The target was an EndoU domain-containing protein from Bacillus cereus, possibly a single domain of it.

Target sequence: MRRNRLIGFELEIKVLQVCEVNPENGVYRAKVKVGDQVKGAPSTFFPNDWSRTEVLKAIEEAYGNARFQAGSSNAYIGVTSNGMKIRMFLTPNRKIILAFPIYKR

Starting nanobody (VHH), numbered sequentially: QVQLVESGGGLVQTGDSLRLSCAASGRTSSLKVMGWFRQAPGKERELVAAIWLSNDITYYADFAKGRFTISRDNAKNMLYLRMSSLKPEDTAVYYCAALERNTINARPEKYDYWGQGTQVTVSS

This is the structural model for those sequences.
């Protein structure tokens, strides 16, 4: 059976090495590969054991208090009740395009 | 339900290498992360290195990078810590730890299972 890489082939993010782990909340930074390319800077991730539902709840909670990040075009920062900061990028009608946690040392 | 037993500690000289072993037994299929912690006299227990068991992706504390290597033998349920270029400040009790949650965590209280510890003493 011929394996067709085109059917399953998409650019994907693969974690190569964990660089830093926040001891308080489990947010981590890791060196990653996007497709065949190693990214030049580490990426920041929600805790690895969080479900999709937990991630969405945290984003929703932070969205409820999100404030515009001065100097950006569409970035906002909100905070969960347990102190996790989340950066969000919003459309003009305030729909979330992208969200990720902010790593603090 | 899971037992962890460390071995391989001892007295060594500055610059020496040493390999620690941790034998895991019992219901090991539930484990998602294993790691090594250390505790020096008068200090808090700190994470040295950790590994996700599903894919062998690793983490090293800053003091361990370039000197220590975490590895495992899945067939034997063994976790290893190879330590090289040892310094007196590496003197500590080293603990094997395991976690059923699939996240590397630096906080010792998050780990479900612990070994008894093995002493490593590095003389000048």
């Amino acid at each position: 059976m011929r394996r067709n890489r085109l059917i399953g082939f998409e650019l994907e993010i693969k974690v190569l090495q964990v660089c830093e782990v926040n001891p308080e909340n489990g947010v981590y930074r890791a060196k990653v590969k996007v497709g065949d390319q190693v990214k030049g800077a580490p990426s920041t991730f929600f805790p690895n054991d969080w479900s999709r539902t937990e991630v969405l709840k945290a984003i929703e909670e932070a969205y409820g208090n999100a404030r515009f990040q001065a100097g950006s075009s569409n970035a906002y920062i909100g905070v969960t009740s347990n102190g996790m900061k989340i950066r969000m990028f919003l459309t003009p009608n305030r729909k979330i395009i992208l969200a990720f946690p902010i790593y603090k040392r | 339900q899971v037992q962890l037993v460390e071995s391989g500690g001892g007295l060594v000289q500055t610059g020496d290498s040493l390999r620690l072993s941790c034998a895991a037994s019992g219901r090991t299929s539930s484990l998602k992360v294993m790691g090594w912690f250390r505790q020096a006299p008068g200090k808090e227990r700190e994470l040295v290195a950790a590994i996700w068991l599903s894919n062998d992706i690793t983490y090293y504390a800053d003091f361990a990078k370039g000197r220590f290597t975490i590895s495992r033998d899945n067939a034997k349920n063994m976790l290893y810590l190879r330590m090289s270029s040892l310094k007196p400040e590496d003197t500590a009790v080293y603990y094997c730890a395991a976690l059923e949650r699939n996240t590397i965590n630096a906080r010792p209280e998050k780990y479900d299972y612990w070994g008894q510890g093995t002493q490593v003493t590095v003389s000048s």

All effects described here were derived from the binding interfaces of computed structures, and neither structures nor outcomes were measured.

## Mutant 1: E109D

Binder E109, in CDR3, had no persistent contact with the target. E109D was expected to leave binding as it was, so the starting design remained the reference, the best design so far. The shorter aspartate also lacked a partner, which probably explained the indifference.

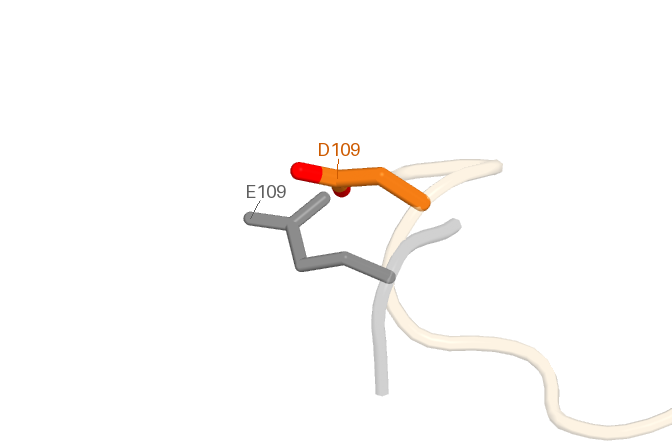
E109D, with the old side chain gray and the new one orange; target residues, blue in these close-ups, are too distant to be drawn. Here and below, any dashes link polar atoms that lie close in one sampled model; the text follows the consensus of the predictions, so the two can differ.

## Mutant 2: T58L/I104L

In CDR2, T58 hydrogen-bonded to target Q17 and paired backbones with V18, while I104 in CDR3 lay against target V21. Compared with the reference, T58L/I104L was predicted to reduce affinity sharply. The mutant could not be placed reliably. Losing the threonine hydroxyl or reshaping the contact with V21 could each have been responsible.

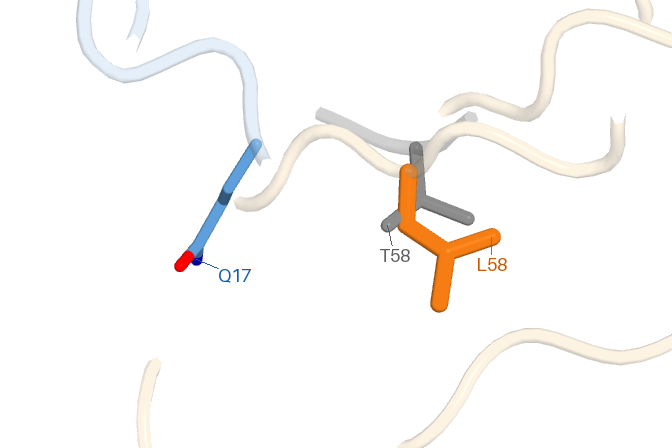
T58L beside target Q17.

## Mutant 3: N105E/A106T

CDR3 residues N105 and A106 only grazed target V21 and P23. Against the reference, N105E/A106T won on predicted binding, and it became the new reference. E105 brushed P23, T106 brushed both residues, and binder R107 lost its salt bridge to target E24. These contacts did not explain the gain.

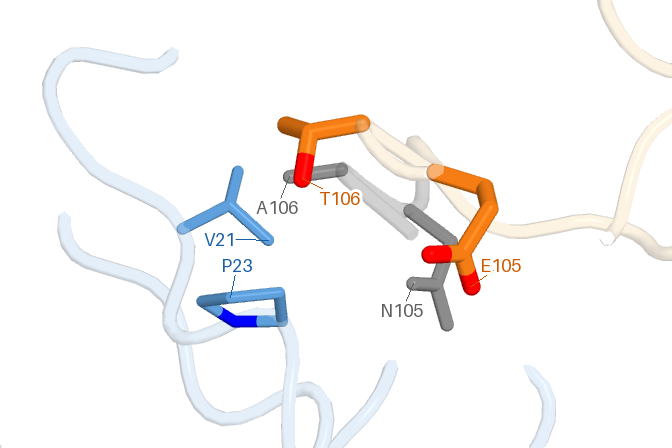
N105E/A106T near target V21 and P23.

## Mutant 4: I57L/N102A

I57 in CDR2 rested on target V15 and Q17, and N102 in CDR3 formed a backbone hydrogen bond to target N48. I57L/N102A made predicted binding much weaker. No dependable model of the complex emerged. Alanine retains a backbone, so any harm at position 102 may have involved loop shape, but the two changes could not be separated.

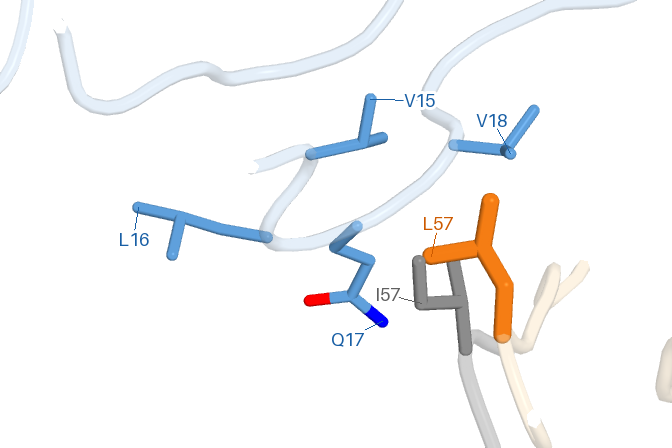
I57L among target V15, L16, Q17 and V18.

## Mutant 5: Y59W/T106I

The CDR2 residue Y59 covered target V18, C19, E20 and V21, whereas T106 skimmed V21 and P23. The Y59W/T106I mutant was predicted to bind far worse. Its position on the target was uncertain. The larger indole may have fitted this strand poorly, although isoleucine could also have contributed.

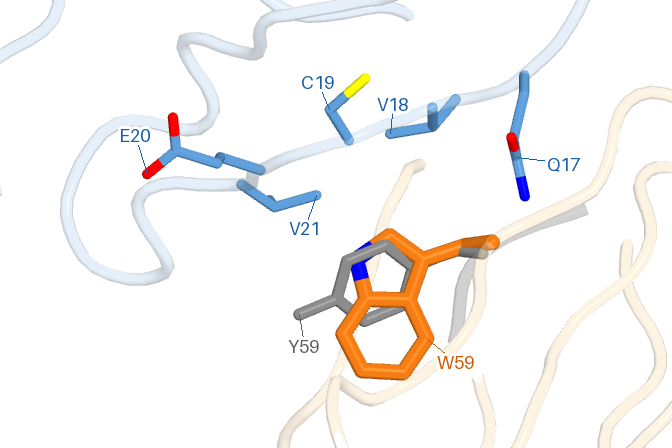
Y59W along target Q17 to V21.

## Mutant 6: T58S/Y59L

T58 hydrogen-bonded to target Q17 and V18, next to the broad contact made by Y59. T58S/Y59L was expected to weaken binding greatly. Modelling gave no trustworthy arrangement. Serine kept the hydroxyl but lacked the β-branching that favors extended backbones, and leucine lacked a flat ring; either loss may have mattered.

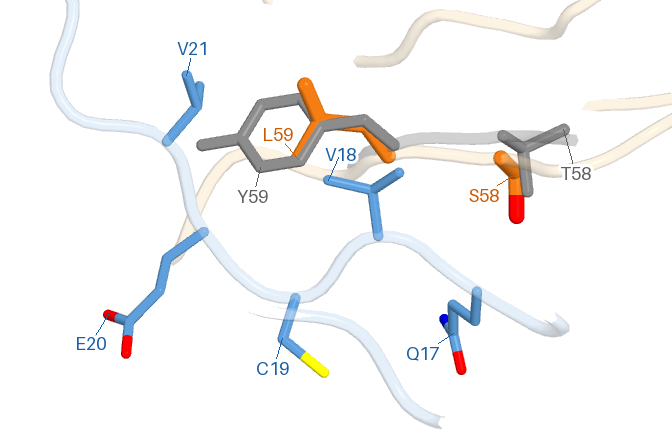
T58S/Y59L along target Q17 to V21.

## Mutant 7: T103R

In CDR3, T103 lay against target D49. T103R was predicted to enhance affinity relative to the reference, and it was carried forward. Arginine kept that contact, added a salt bridge to D49 and reached target G26, while binder N102 gained a further hydrogen bond to target N48. A long side chain ending in a guanidinium group appeared to suit this acidic loop.

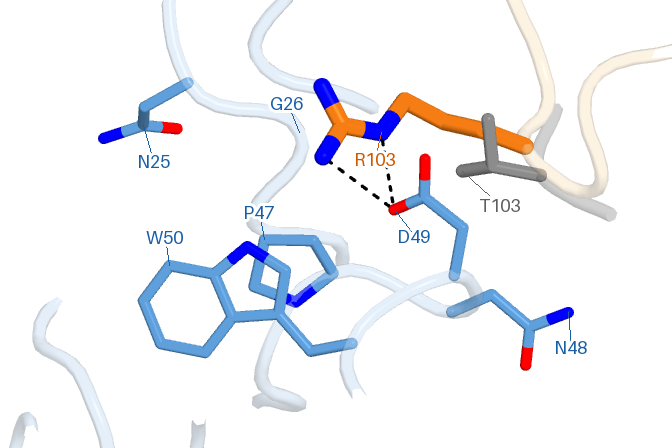
T103R with target G26, N48, D49 and neighboring residues.

## Mutant 8: Y59H/R103M

Y59 spanned target V18 to V21, and R103 touched target G26 and formed a salt bridge with D49. Against the reference, Y59H/R103M lost on computed binding. Histidine contacted only V18, hydrogen-bonding to its backbone. Methionine still reached G26 and D49, but the salt bridge disappeared, as did the added bond from binder N102 to target N48. Reduced coverage and lost charge were both plausible causes.

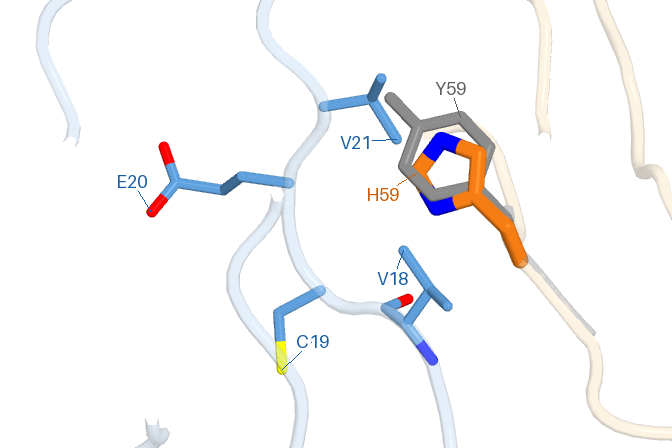
Y59H beside target V18 to V21.

## Mutant 9: R107K

R107 in CDR3 leaned on target P23 and hydrogen-bonded to its backbone. R107K made no appreciable difference to predicted binding, and arginine was retained. Lysine kept the contact with the proline without the hydrogen bond, suggesting that this bond contributed little.

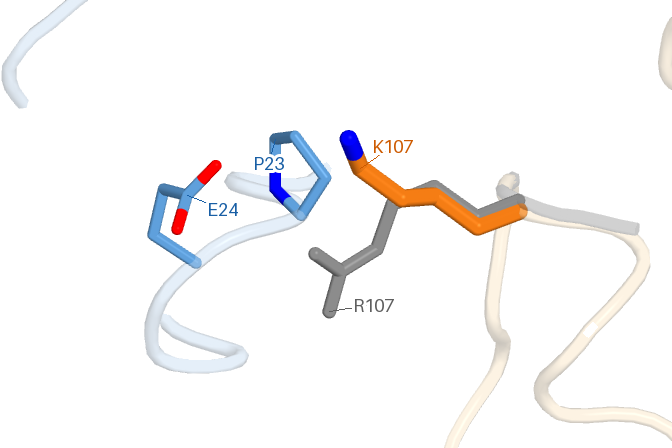
R107K near target P23 and E24.

## Mutant 10: W52G/R103Y

W52 in CDR2 sat against target V18, Y28 and N48, while R103 engaged target G26 and D49. The W52G/R103Y mutant was predicted to bind much more weakly. It could not be positioned with confidence. Removing both a large aromatic surface and a charge pair was presumably costly, though their shares were unknown.

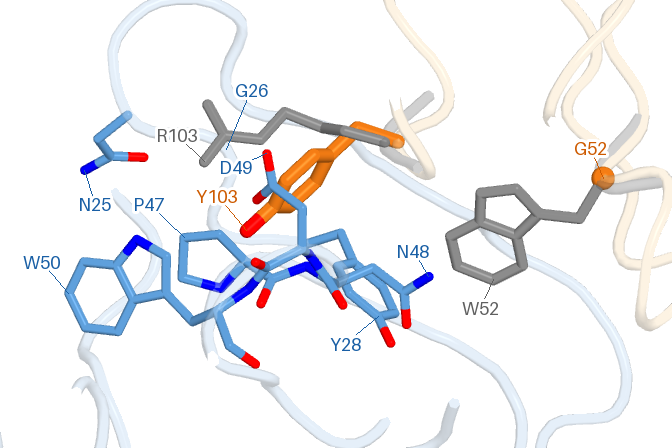
W52G/R103Y laid onto the earlier design's pose, with target G26, Y28, N48 and D49.

## Mutant 11: R103G

R103 contacted target G26 and paired with the carboxylate of D49. R103G was expected to weaken binding severely. No credible complex was obtained from this single change. Since threonine had supported a complex without the salt bridge, glycine probably cost more than charge, perhaps also removing packing and loosening CDR3.

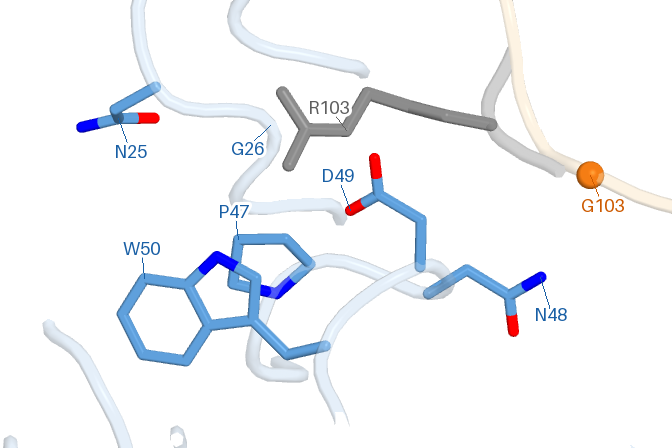
R103G facing target G26, D49 and neighboring residues.

## Mutant 12: I57F/R101L

I57 touched target V15 and Q17, and R101 in CDR3 formed its own salt bridge with target D49. Compared with the reference, I57F/R101L was predicted to reduce affinity greatly. Phenylalanine met V15 and V18, while leucine found no lasting partner. Binder W52 lost target V18, Y28 and N48, and binder I104 picked up the latter two. The missing salt bridge or the bulkier ring may have driven this rearrangement.

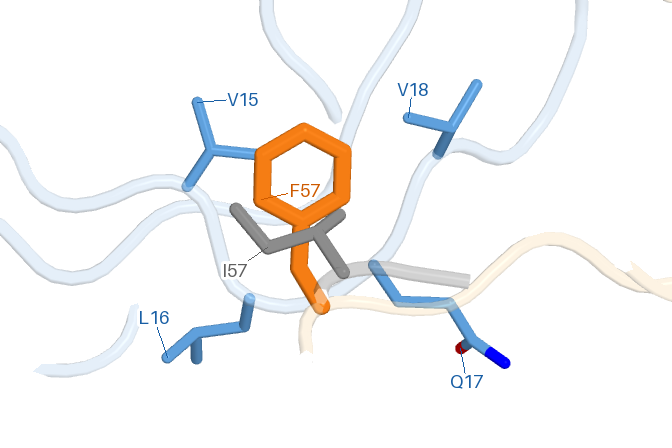
I57F among target V15 to V18.

## Mutant 13: R101D/T106A

R101 was paired with target D49, and T106 lightly touched target V21 and P23. Against the reference, R101D/T106A lost on predicted binding by a wide margin. Alanine settled against V21 and P23, but aspartate made no stable contact and the nanobody shifted. Binder W52 left target Y28 and N48, and binder T58 lost its bond to target Q17. Because the starting design had accommodated alanine, placing a negative charge near D49 was the likelier cause.

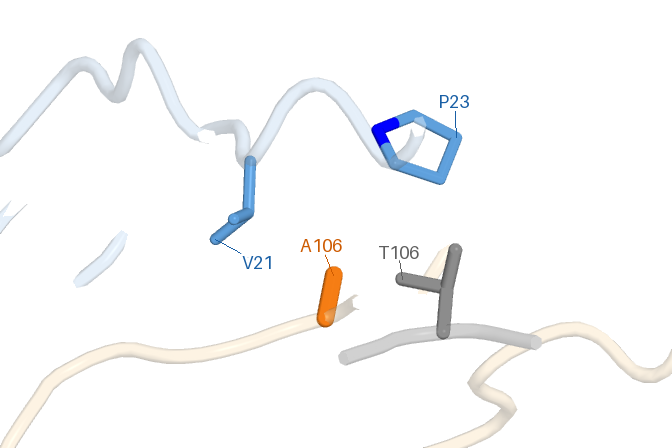
T106A near target V21 and P23.

## Mutant 14: Y59V

Y59 lay across the target strand from V18 to V21. Y59V made predicted binding far weaker. Valine reached only V18, and hydrogen bonds were lost from binder T58 to target Q17 and from binder N102 to target N48 and D49. This isolated change suggested that tyrosine both covered the strand and steadied contacts in both binder loops.

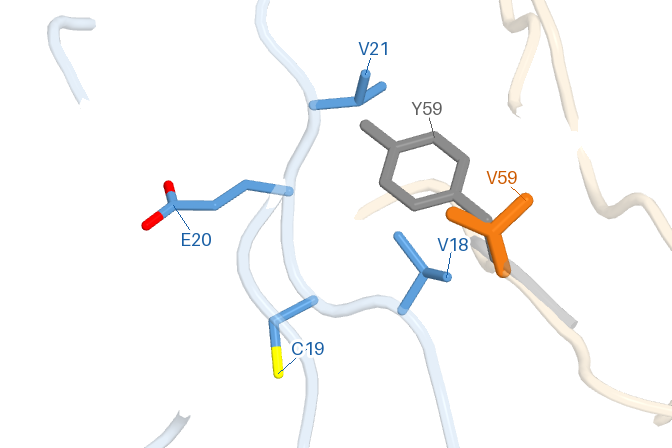
Y59V beside target V18 to V21.

## Mutant 15: R103K

R103 reached target G26 and formed a salt bridge with D49. The R103K mutant was predicted to bind worse than the reference. Lysine still touched D49, but the salt bridge, the G26 contact and the added bond from binder N102 to target N48 were gone. Positive charge alone thus seemed insufficient, pointing to the reach and hydrogen-bonding geometry of arginine.

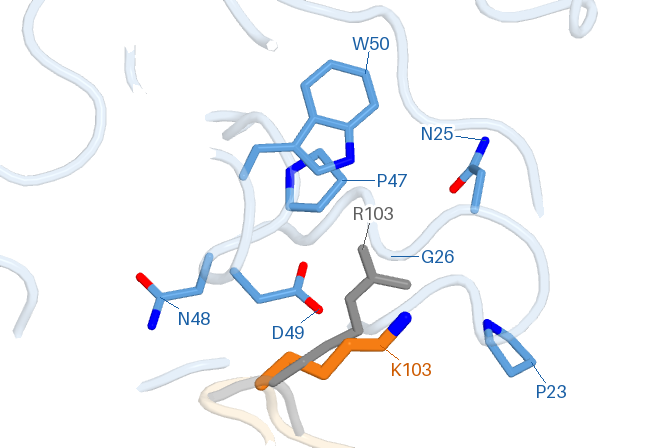
R103K with target G26, N48, D49 and neighboring residues.

## Mutant 16: N102L/R103N

N102 hydrogen-bonded to target N48 and paired backbones with D49, the salt-bridge partner of R103. N102L/R103N was expected to weaken binding substantially. Leucine only grazed N48, and asparagine touched D49 without a salt bridge. Binder W52 also lost target Y28 and N48, and binder T58 its bond to target Q17. Dismantling this polar network probably unsettled the wider interface, despite a few new contacts elsewhere.

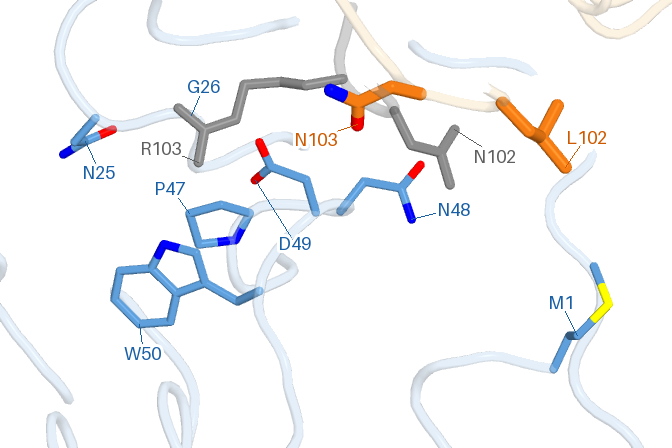
N102L/R103N facing target G26, N48, D49 and neighboring residues.

## Mutant 17: I57V

I57 rested against target V15 and Q17. I57V was predicted to preserve affinity, and the reference was left unchanged. Valine kept both contacts, so the extra carbon of isoleucine appeared dispensable.

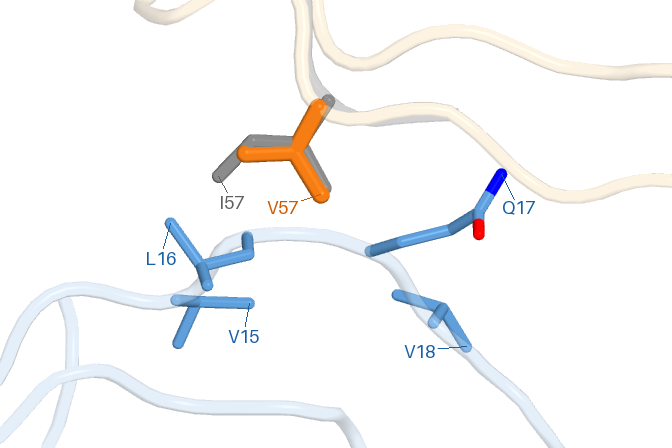
I57V among target V15 to V18.

## Requirements of the target

The best design was mutant 7, which carried T103R/N105E/A106T. It was predicted to bind far better than the starting nanobody, with moderate confidence in the modelled interface.

Final sequence: QVQLVESGGGLVQTGDSLRLSCAASGRTSSLKVMGWFRQAPGKERELVAAIWLSNDITYYADFAKGRFTISRDNAKNMLYLRMSSLKPEDTAVYYCAALERNRIETRPEKYDYWGQGTQVTVSS

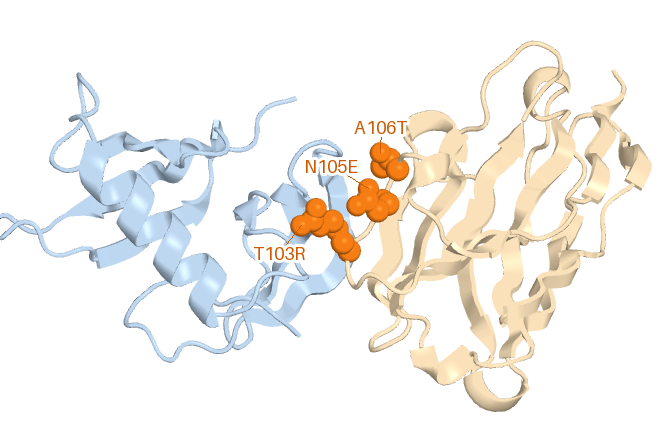
The final complex, with the target pale blue, the binder pale orange and the side chains that differ from the start as orange spheres.

Along the target strand from V15 to V21, the predictions favored a small β-branched hydrophobic residue at binder position 57, threonine at 58 for hydrogen bonding and tyrosine at 59 for coverage. Binder W52 linked this strand to target Y28 and N48, and binder I104 covered target V21. At the target's N48–D49 loop, the predictions favored arginines at binder positions 101 and 103, flanking a hydrogen-bonding asparagine at 102. Binder E105 and T106 were favored as a pair, for unclear reasons, while positions 107 and 109 tolerated conservative changes.

The predictions argued most directly against valine at binder position 59 and glycine or lysine at 103. They also disfavored replacing W52, T58, R101 or N102, especially with a negative charge facing target D49, although that evidence came only from paired changes.